# Interface mutations in a minibinder against THEP1

The target is the nucleoside-triphosphatase THEP1 from Sulfolobaceae.

Target sequence: MQTRLRVYITGEPGVGKTTIFLKVIDKLKSQGYSISGFYCPEVREKGQRIGFKIKSLDNEVEDWLASIYAKSSIKIGKYYITINEDIINKIKEKISKSEIIGIDEIGPMELSVPKLKEIIDYVLNEKPIVVAVVHRKISFKDGKTFVVTYENRNRLDNEIFNYIISSIQ

Starting binder sequence: DKDYGEVILERDYATKKQAKKATKLIKKKLKKLGITDYKLEVEENKFKLYGKPYAEYTIEVYKKNQ

The two are predicted to dock like this:
């Protein structure tokens, strides 16, 4: 029986979802699993968030996703989407070669980019194992959702990791 | 701004009520730390998801330039 597993990580803004996500990804890598996907780290100037990058989970490729500076036709919050198709294609190629896919975040910014949305839909529909940070206003019913809180965020990465391992072993 | 440059705190909140509550707590904490000369702003950021509009709120605290 082929495992199909969906693990979703959600919570209020600023609660630490990306930290939990990256810790889970790191634990899976340390177990020898082949993992690909992307996350979208903030970029700051003088303490102020000015935009986001998109970065592959193996840290081999990265580029701008959005910023306050580079005007474009798509604006999400105060950020203009500036992502280039070349980085999307590189991430897509890595995803095609892996069975465990991590995405941080499935949210309004990422879904506003047609080619990123296409990859996200492909991953959710076709890949066997998906670990995703999901915007608090999105709900998927095909998996298990873990809610990050200030009370649990120092232990939830272990809980999520253990759940994944017990489900695929 | 020439008088206030560095952001020493930036936090996002899901609702205006949460942001208002957080403003009170932040000001109380800054007072405890002896930080009395700062600029606090609350910014509403508008989004759409699946065609449905919503807002989030960002509190930014700027430190006095020295």
């Amino acid at each position: 029986m082929q495992t199909r597993l969906r693990v979703y990580i959600t919570g209020e803004p600023g609660v630490g979802k990306t930290t939990i996500f990256l810790k889970v990804i790191d634990k899976l890598k340390s177990q020898g699993y082949s993992i690909s996907g992307f996350y979208c780290p903030e970029v700051r100037e003088k303490g102020q968030r000015i935009g986001f990058k998109i970065k592959s989970l193996d840290n081999e490729v990265e580029d701008w996703l959005a910023s306050i500076y580079a005007k474009s036709s798509i604006k999400i919050g105060k950020y203009y989407i500036t992502i280039n198709e070349d980085i999307i294609n590189k991430i897509k190629e890595k995803i095609s070669k892996s069975e465990i896919i991590g995405i941080d975040e499935i949210g309004p910014m990422e879904l506003s980019v047609p080619k990123l949305k296409e990859i996200i839909d492909y991953v959710l529909n076709e890949k066997p194992i998906v670990v995703a940070v999901v915007h608090r206003k999105i709900s998927f019913k095909d998996g298990k959702t873990f809610v990050v809180t200030y009370e649990n965020r120092n232990r939830l990465d272990n809980e999520i990791f253990n759940y994944i391992i017990s489900s695929i072993q | 701004d020439k008088d206030y440059g560095e952001v020493i705190l930036e936090r996002d909140y899901a609702t205006k009520k949460q942001a208002k509550k957080a403003t009170k707590l932040i000001k109380k904490k800054l007072k405890k730390l002896g930080i009395t000369d700062y600029k606090l702003e609350v910014e509403e950021n508008k989004f759409k998801l699946y065609g449905k509009p919503y807002a989030e709120y960002t509190i930014e605290v700027y430190k006095k330039n020295q």

All structures and outcomes here are computed, so each comparison rests on a prediction rather than a measurement.

## Binder strands facing the target's Arg44, Lys78 and Arg136

Trial 1 introduces Q18N+E56Y, and the variant is a far poorer predicted binder than the starting design. Originally, binder Gln18 in the helix only grazes target Glu12, while binder Glu56 on the third strand lies against target Arg136 and forms a salt bridge with it. The variant has no reliably predicted position on the target. Loss of the charge pair is a plausible cause, but the two mutations cannot be separated here.

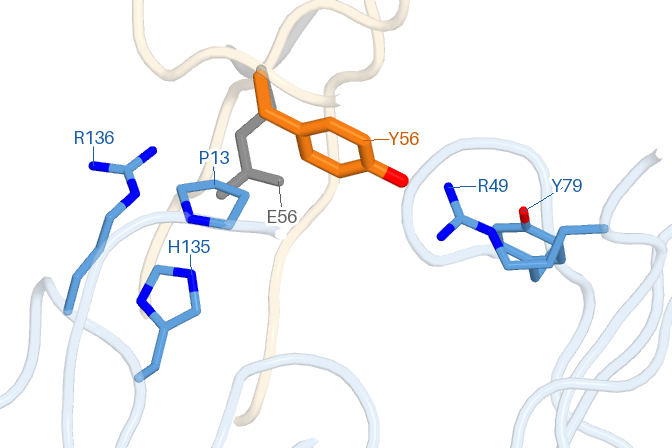
E56Y near target Pro13, His135 and Arg136, with the variant overlaid on the earlier pose, the old side chain in gray, the new one in orange and target residues in blue. Each close-up shows one of several predicted models, with close polar atoms joined by dashes; only those that persist from model to model count as bonds in the text.

With E10D+A14L+E60Y in trial 2, predicted affinity decreases. On the binder's first strand, the shorter Asp10 keeps the salt bridge to target Arg44 but loses the hydrogen bond to the backbone of target Arg49. Binder Leu14, in a loop, touches target Pro13 and Arg136 as alanine did. On the third strand, binder Tyr60 rests against target Lys78, replacing a salt bridge to that lysine and a hydrogen bond to target Gln48. Binder Tyr54 also loses its hydrogen bond to target His135, and binder Glu56 parts from target Arg136.

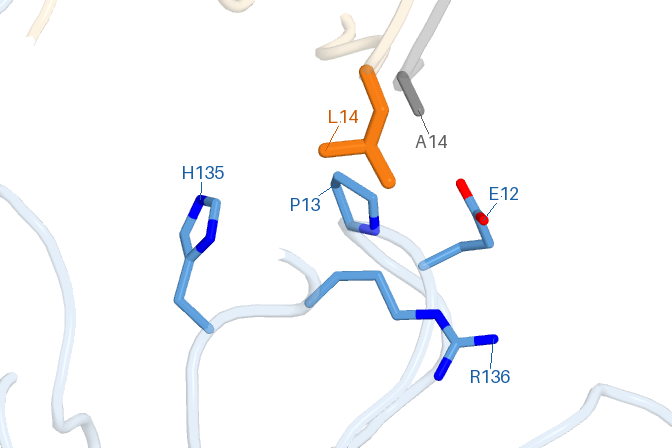
A14L beside target Glu12, Pro13, His135 and Arg136.

Trial 3 applies only E10D+E60Y, which the model also rates less likely to bind than the starting design. Binder Asp10 again holds target Arg44 without bonding to the Arg49 backbone, and binder Tyr60 merely brushes target Arg49 and Lys78. The lost polar interactions appear to outweigh a new contact between binder Tyr54 and target Pro108.

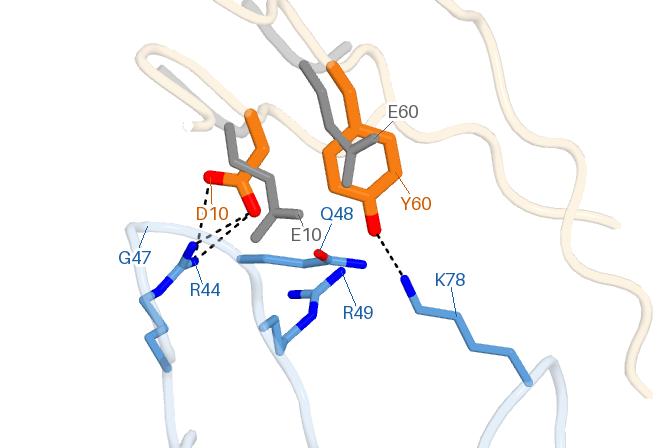
E10D+E60Y with target Arg44, Gln48, Arg49 and Lys78.

Trial 4 combines E10D+A14L+Y54E, and predicted affinity increases. Binder Asp10 now forms salt bridges with target Arg49 and Lys78, along with backbone-mediated hydrogen bonds to target Arg44 and Arg49. Binder Leu14 extends its packing to target Glu12 and makes a backbone hydrogen bond to target Lys137. On the third strand, binder Glu54 gives up the tyrosine's contacts with target His135 but stays against Lys137 and adds a salt bridge to it.

Elsewhere, binder Phe47 gains target Pro108 and His135, while binder Val7 loses its backbone pairing with target Lys46 and binder Glu43 its salt bridge to target Lys78. Y54E is the mutation absent from trial 2, but E60Y has also been dropped, so the gain belongs to the combination. This variant becomes the current lead.

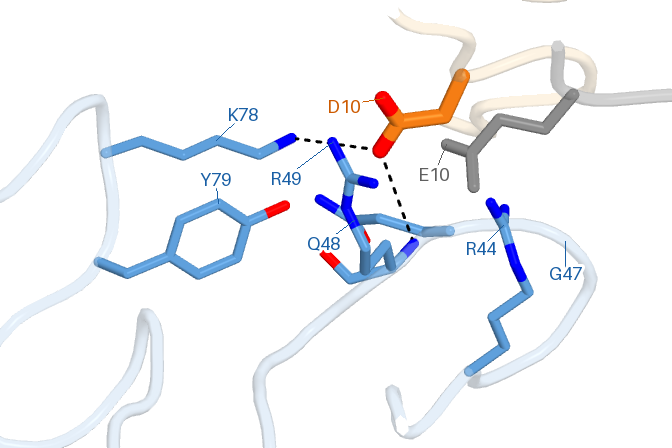
E10D among target Arg44, Arg49, Lys78 and Tyr79.

## Around the target's Pro13, Pro108 and Lys78

In trial 5, D12M+L14E+L49Y makes the design much less likely to bind, by the model. In the current lead, binder Asp12 touches target Pro13 and pairs with target Arg49, and binder Leu14 lies against target Glu12, Pro13 and Arg136. Binder Leu49, on the second strand, nestles among target Pro108, His135, Lys137 and Ile138. No dependable complex is predicted for the variant. Removing a salt bridge, placing an acid beside target Glu12 and enlarging a packed side chain could each contribute.

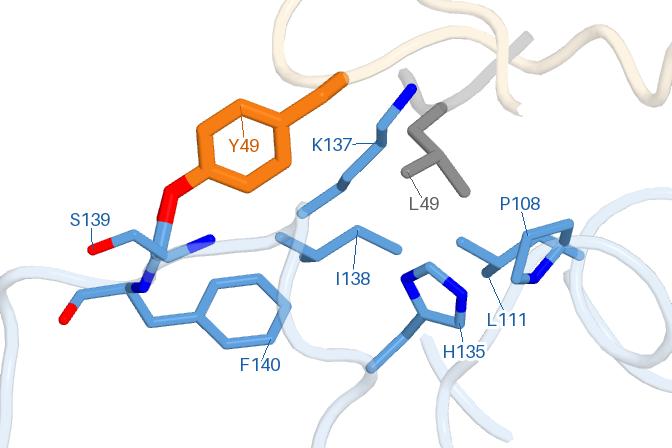
L49Y with target Pro108, Leu111, His135, Lys137 and Ile138.

L25K+E60Y, in trial 6, gives a better predicted binder and is carried forward. Position 25 in the binder's helix has no persistent target contact as either leucine or lysine. Binder Tyr60 trades the glutamate's salt bridge with target Lys78 for packing against it. The surrounding charges rearrange: binder Glu43 regains Lys78, and binder Asp10 exchanges that lysine for a salt bridge with target Arg44. Because E60Y also appears in the poorer variants of trials 2 and 3, its value may depend on its neighbours, and an indirect effect of L25K cannot be excluded.

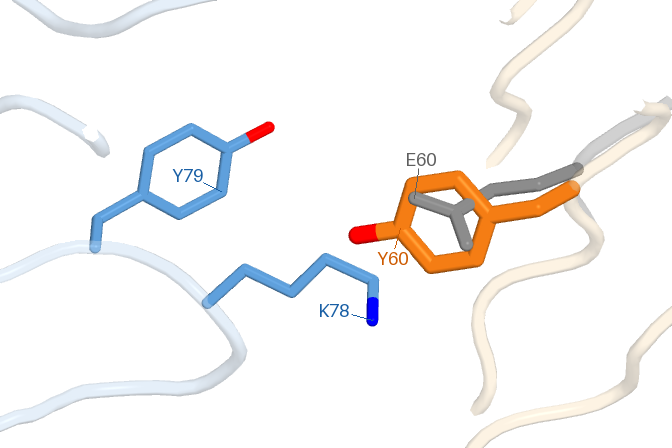
E60Y next to target Lys78 and Tyr79.

Trial 7 tests D12E+F47D+E56A, and predicted affinity decreases sharply. In the current lead, binder Asp12 contacts target Pro13 and Arg49, binder Phe47 on the second strand covers target Pro108 and His135, and binder Glu56 leans on and hydrogen-bonds to that histidine. The model cannot place the variant with confidence. An aspartate is probably a poor substitute for an aromatic ring against proline, although either accompanying mutation may matter as much.

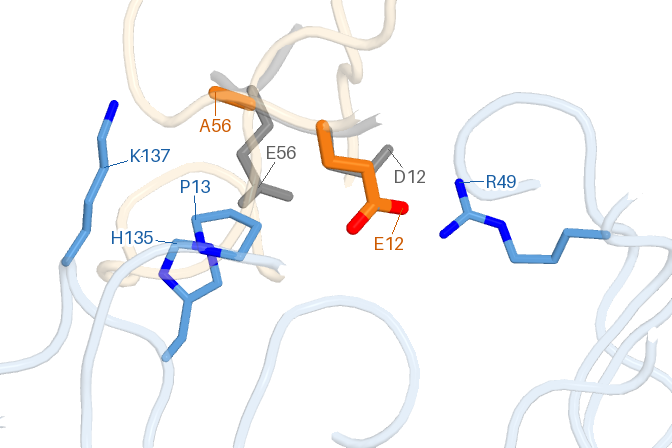
D12E+E56A overlaid on the earlier pose, with target Pro13, Arg49, His135 and Lys137.

The trial 8 variant, E6K+D12E+E56A, is likewise a much poorer predicted binder. Binder Glu6 on the first strand has no lasting target contact and binder Phe47 is retained, yet the binding arrangement again becomes uncertain. Suspicion falls on the mutations shared with trial 7, which lengthen the acid paired with target Arg49 and remove the hydrogen bond to target His135. Neither is tested alone.

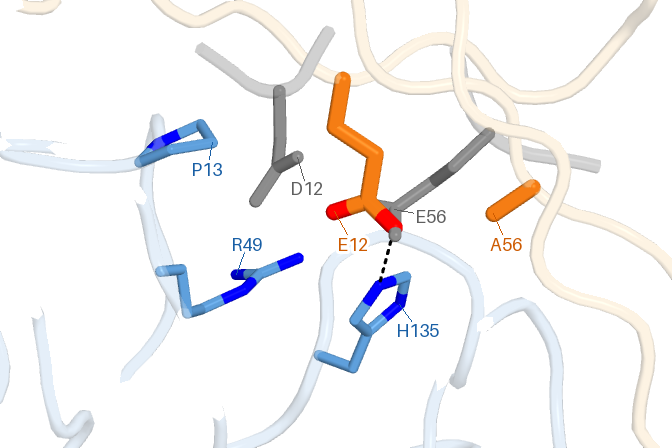
D12E+E56A near target Pro13, Arg49 and His135.

## The binder's first and third strands

Trial 9 restores the starting residue with E54Y, and the design is far less likely to bind, by the model. Binder Tyr54 still lies against target Lys137 but cannot form the glutamate's salt bridge. That lysine also loses its packing with binder Leu49 and its backbone hydrogen bond with binder Ala55, while binder Tyr50 leaves target Lys117. This single reversion shows that Glu54 matters in the current lead, and suggests that its charge pair holds neighbouring contacts in place.

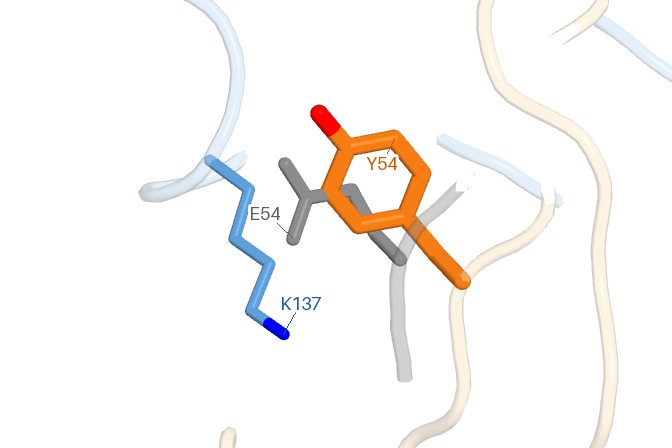
E54Y beside target Lys137.

Predicted affinity decreases steeply with T58N in trial 10. Binder Thr58 on the third strand only skims target Arg49, and the asparagine makes no consistent contact, so direct interactions do not explain the size of the drop. Nearby, binder Asp10 loses its bond to the target Arg49 backbone, and binder Asp12 and Leu14 leave target Pro13. New contacts form from binder Tyr13 to target Pro13 and Arg136, and from binder Glu56 to that arginine. The β-branched threonine may help preserve the shape of the sheet.

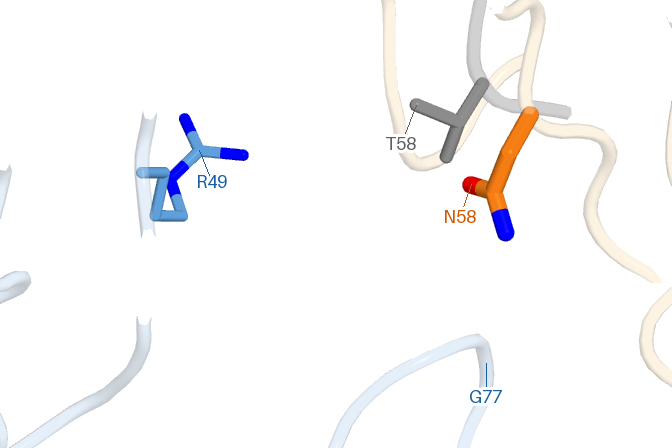
T58N with target Arg49 and Gly77.

Trial 11 makes the mutation V7I, which leaves predicted affinity about the same. Valine and isoleucine at this site on the binder's first strand both rest against target Gln48, and the extra methyl group finds no new partner. The current lead keeps Val7.

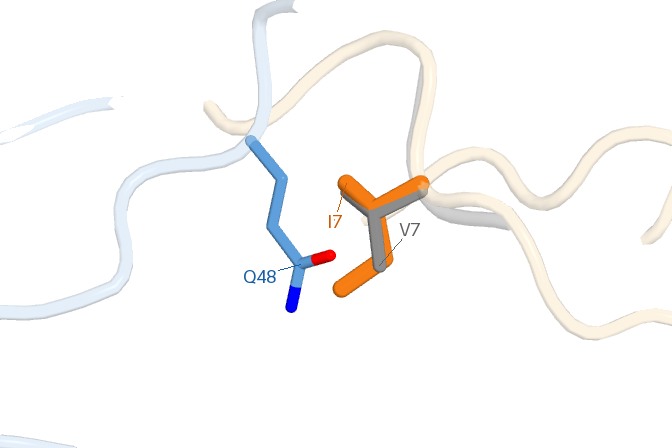
V7I next to target Gln48.

In trial 12, E56Y alone produces a far poorer predicted binder. Binder Glu56 packs against and hydrogen-bonds to target His135, whereas the tyrosine contacts target Ile76 and Pro108. Binder Leu49 loses target Pro108 and His135, and binder Tyr50 loses target Ile138. The bulky ring seems to gain its contacts at its neighbours' expense, in keeping with the outcome of trial 1.

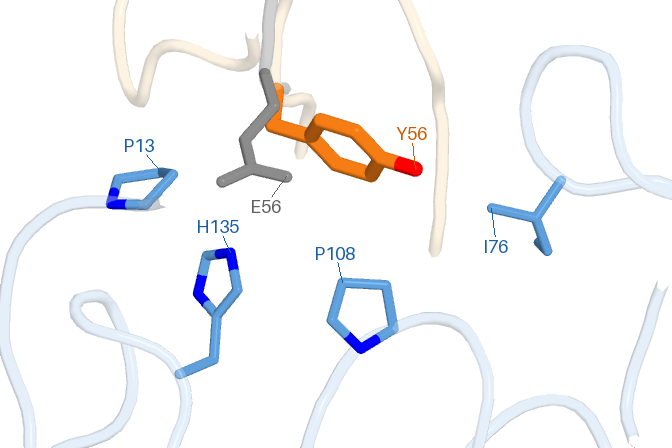
E56Y among target Pro13, Ile76, Pro108 and His135.

## Around the target's His135, Ile138 and Gly77

Trial 13 introduces L49F, and the model finds binding much less likely. Binder Leu49 sits among target Pro108, His135, Lys137 and Ile138, and with phenylalanine there the prediction settles on no trustworthy complex. Both side chains are hydrophobic, so the likely difficulty is the size and flat shape of the ring. The same could apply to the tyrosine in trial 5.

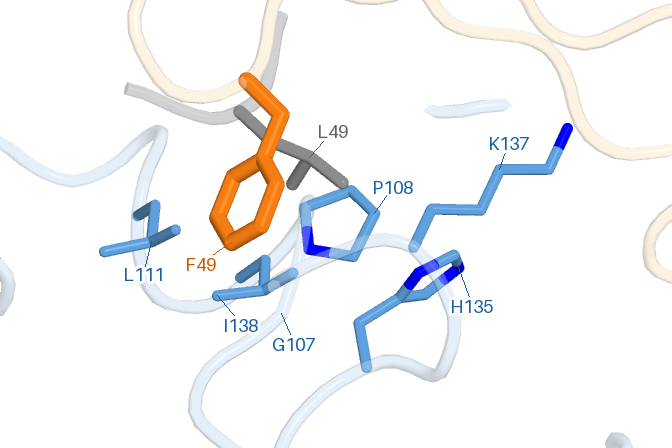
L49F overlaid on the earlier pose, with target Pro108, Leu111, His135, Lys137 and Ile138.

Y50D, in trial 14, brings a large decrease in predicted affinity. From its loop, binder Tyr50 lies across target Leu111, Lys117, Ile138 and Phe140 and hydrogen-bonds to target Asp121. Aspartate maintains none of these contacts. Binder Phe47 and Leu49 also lose target His135, and Leu49 loses target Pro108. A small acid appears ill suited to a largely nonpolar patch bordered by another acid, whereas tyrosine offers both a ring and a hydrogen-bond donor.

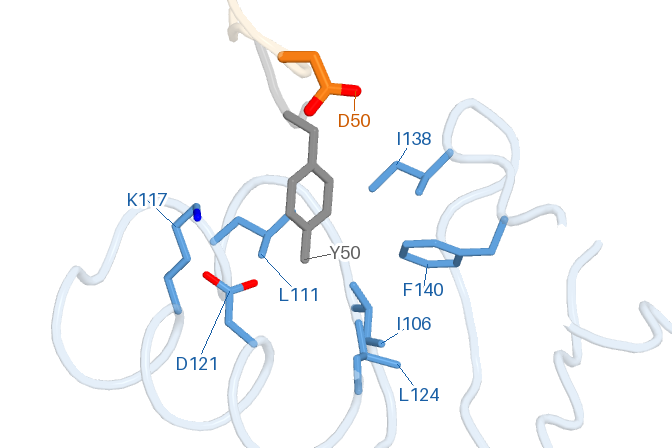
Y50D with target Leu111, Lys117, Asp121, Ile138 and Phe140.

Trial 15 tests E43Y, and the variant is more likely to bind, by the model. On the second strand, binder Glu43 touches target Lys78 and forms a salt bridge with it. The tyrosine keeps the packing, extends it to target Gly77 and hydrogen-bonds to that glycine's backbone, while binder Tyr62 gains a hydrogen bond to Lys78. Glycine leaves its backbone accessible, which may let the ring approach closely. Although binder Leu14 loses target Pro13 and its backbone bond to target Lys137, this variant becomes the current lead.

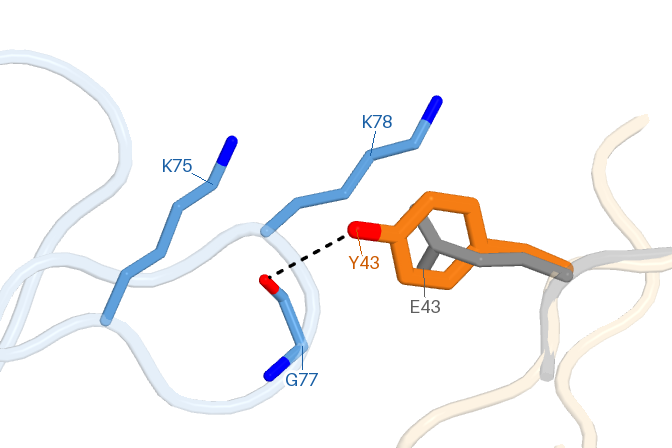
E43Y beside target Lys75, Gly77 and Lys78.

With L49I+A55G, trial 16 yields a poorer predicted binder. Binder Ile49 retains target Pro108 and Ile138 but lacks the leucine's contacts with target Gly107, His135 and Lys137. Binder Gly55 on the third strand preserves the alanine's backbone hydrogen bond to Lys137. Binder Phe47 and Glu56 stop packing against target His135, and binder Gln18 loses a hydrogen bond to target Glu12. The contacts suggest that isoleucine's branching fits less well, though added flexibility from glycine may also contribute.

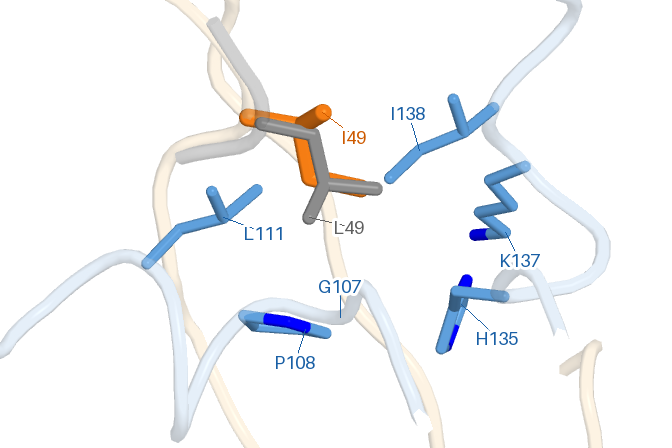
L49I among target Gly107, Pro108, His135, Lys137 and Ile138.

Trial 17 introduces E56M, and predicted affinity decreases greatly. Methionine is close to glutamate in size but lacks the carboxylate with which binder Glu56 can hydrogen-bond to target His135, and the variant has no well-defined placement. Together with the tyrosine and alanine variants, this suggests that the position needs polar chemistry as well as a suitable size.

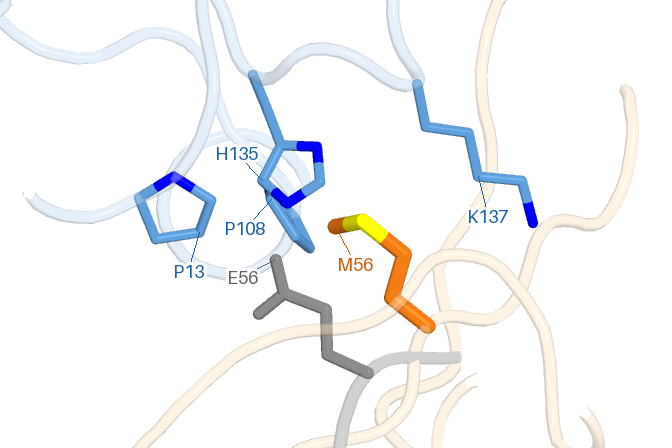
E56M near target Pro13, Pro108, His135 and Lys137.

## The resulting interface

The best design is the trial 15 variant, a far better predicted binder than the starting design, with a confidently modelled interface. It carries E10D+A14L+L25K+E43Y+Y54E+E60Y.

Final binder sequence: DKDYGEVILDRDYLTKKQAKKATKKIKKKLKKLGITDYKLEVYENKFKLYGKPEAEYTIYVYKKNQ

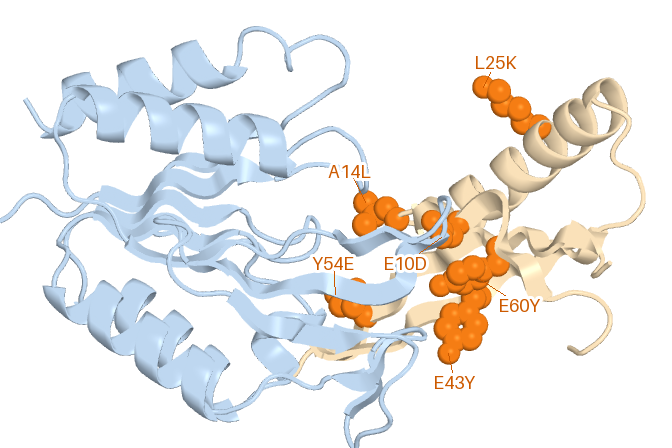
The whole final complex, with the target in pale blue, the binder in pale orange and side chains that differ from the start as orange spheres.

The predictions favor a closely fitted nonpolar group on the target surface around Pro108, His135 and Ile138. It consists of leucine at binder position 49, tyrosine at 50 reaching target Asp121, and probably phenylalanine at 47, which is changed only in combination. Beside it, they favor glutamates at binder positions 54 and 56, facing target Lys137 and His135 respectively, and threonine at 58 despite its minimal contact.

At target Gly77 and Lys78, the model prefers tyrosine to glutamate at binder position 43, with binder Glu41 supplying a salt bridge to the lysine and binder Tyr60 and Tyr62 also engaging it. Aspartates at binder positions 10 and 12 meet target Arg44 and Arg49, and binder Leu14 lies against target Glu12, Arg136 and Lys137. Support for the binder's Asp10, Asp12, Leu14, Lys25 and Tyr60 comes only from combined mutations, while position 7 accepts valine or isoleucine.

The binder changes that the predictions most clearly disfavor are an aromatic ring at 49, a small acid at 50, asparagine at 58, and replacement of the glutamate at 54 or 56 with the uncharged side chains tried here.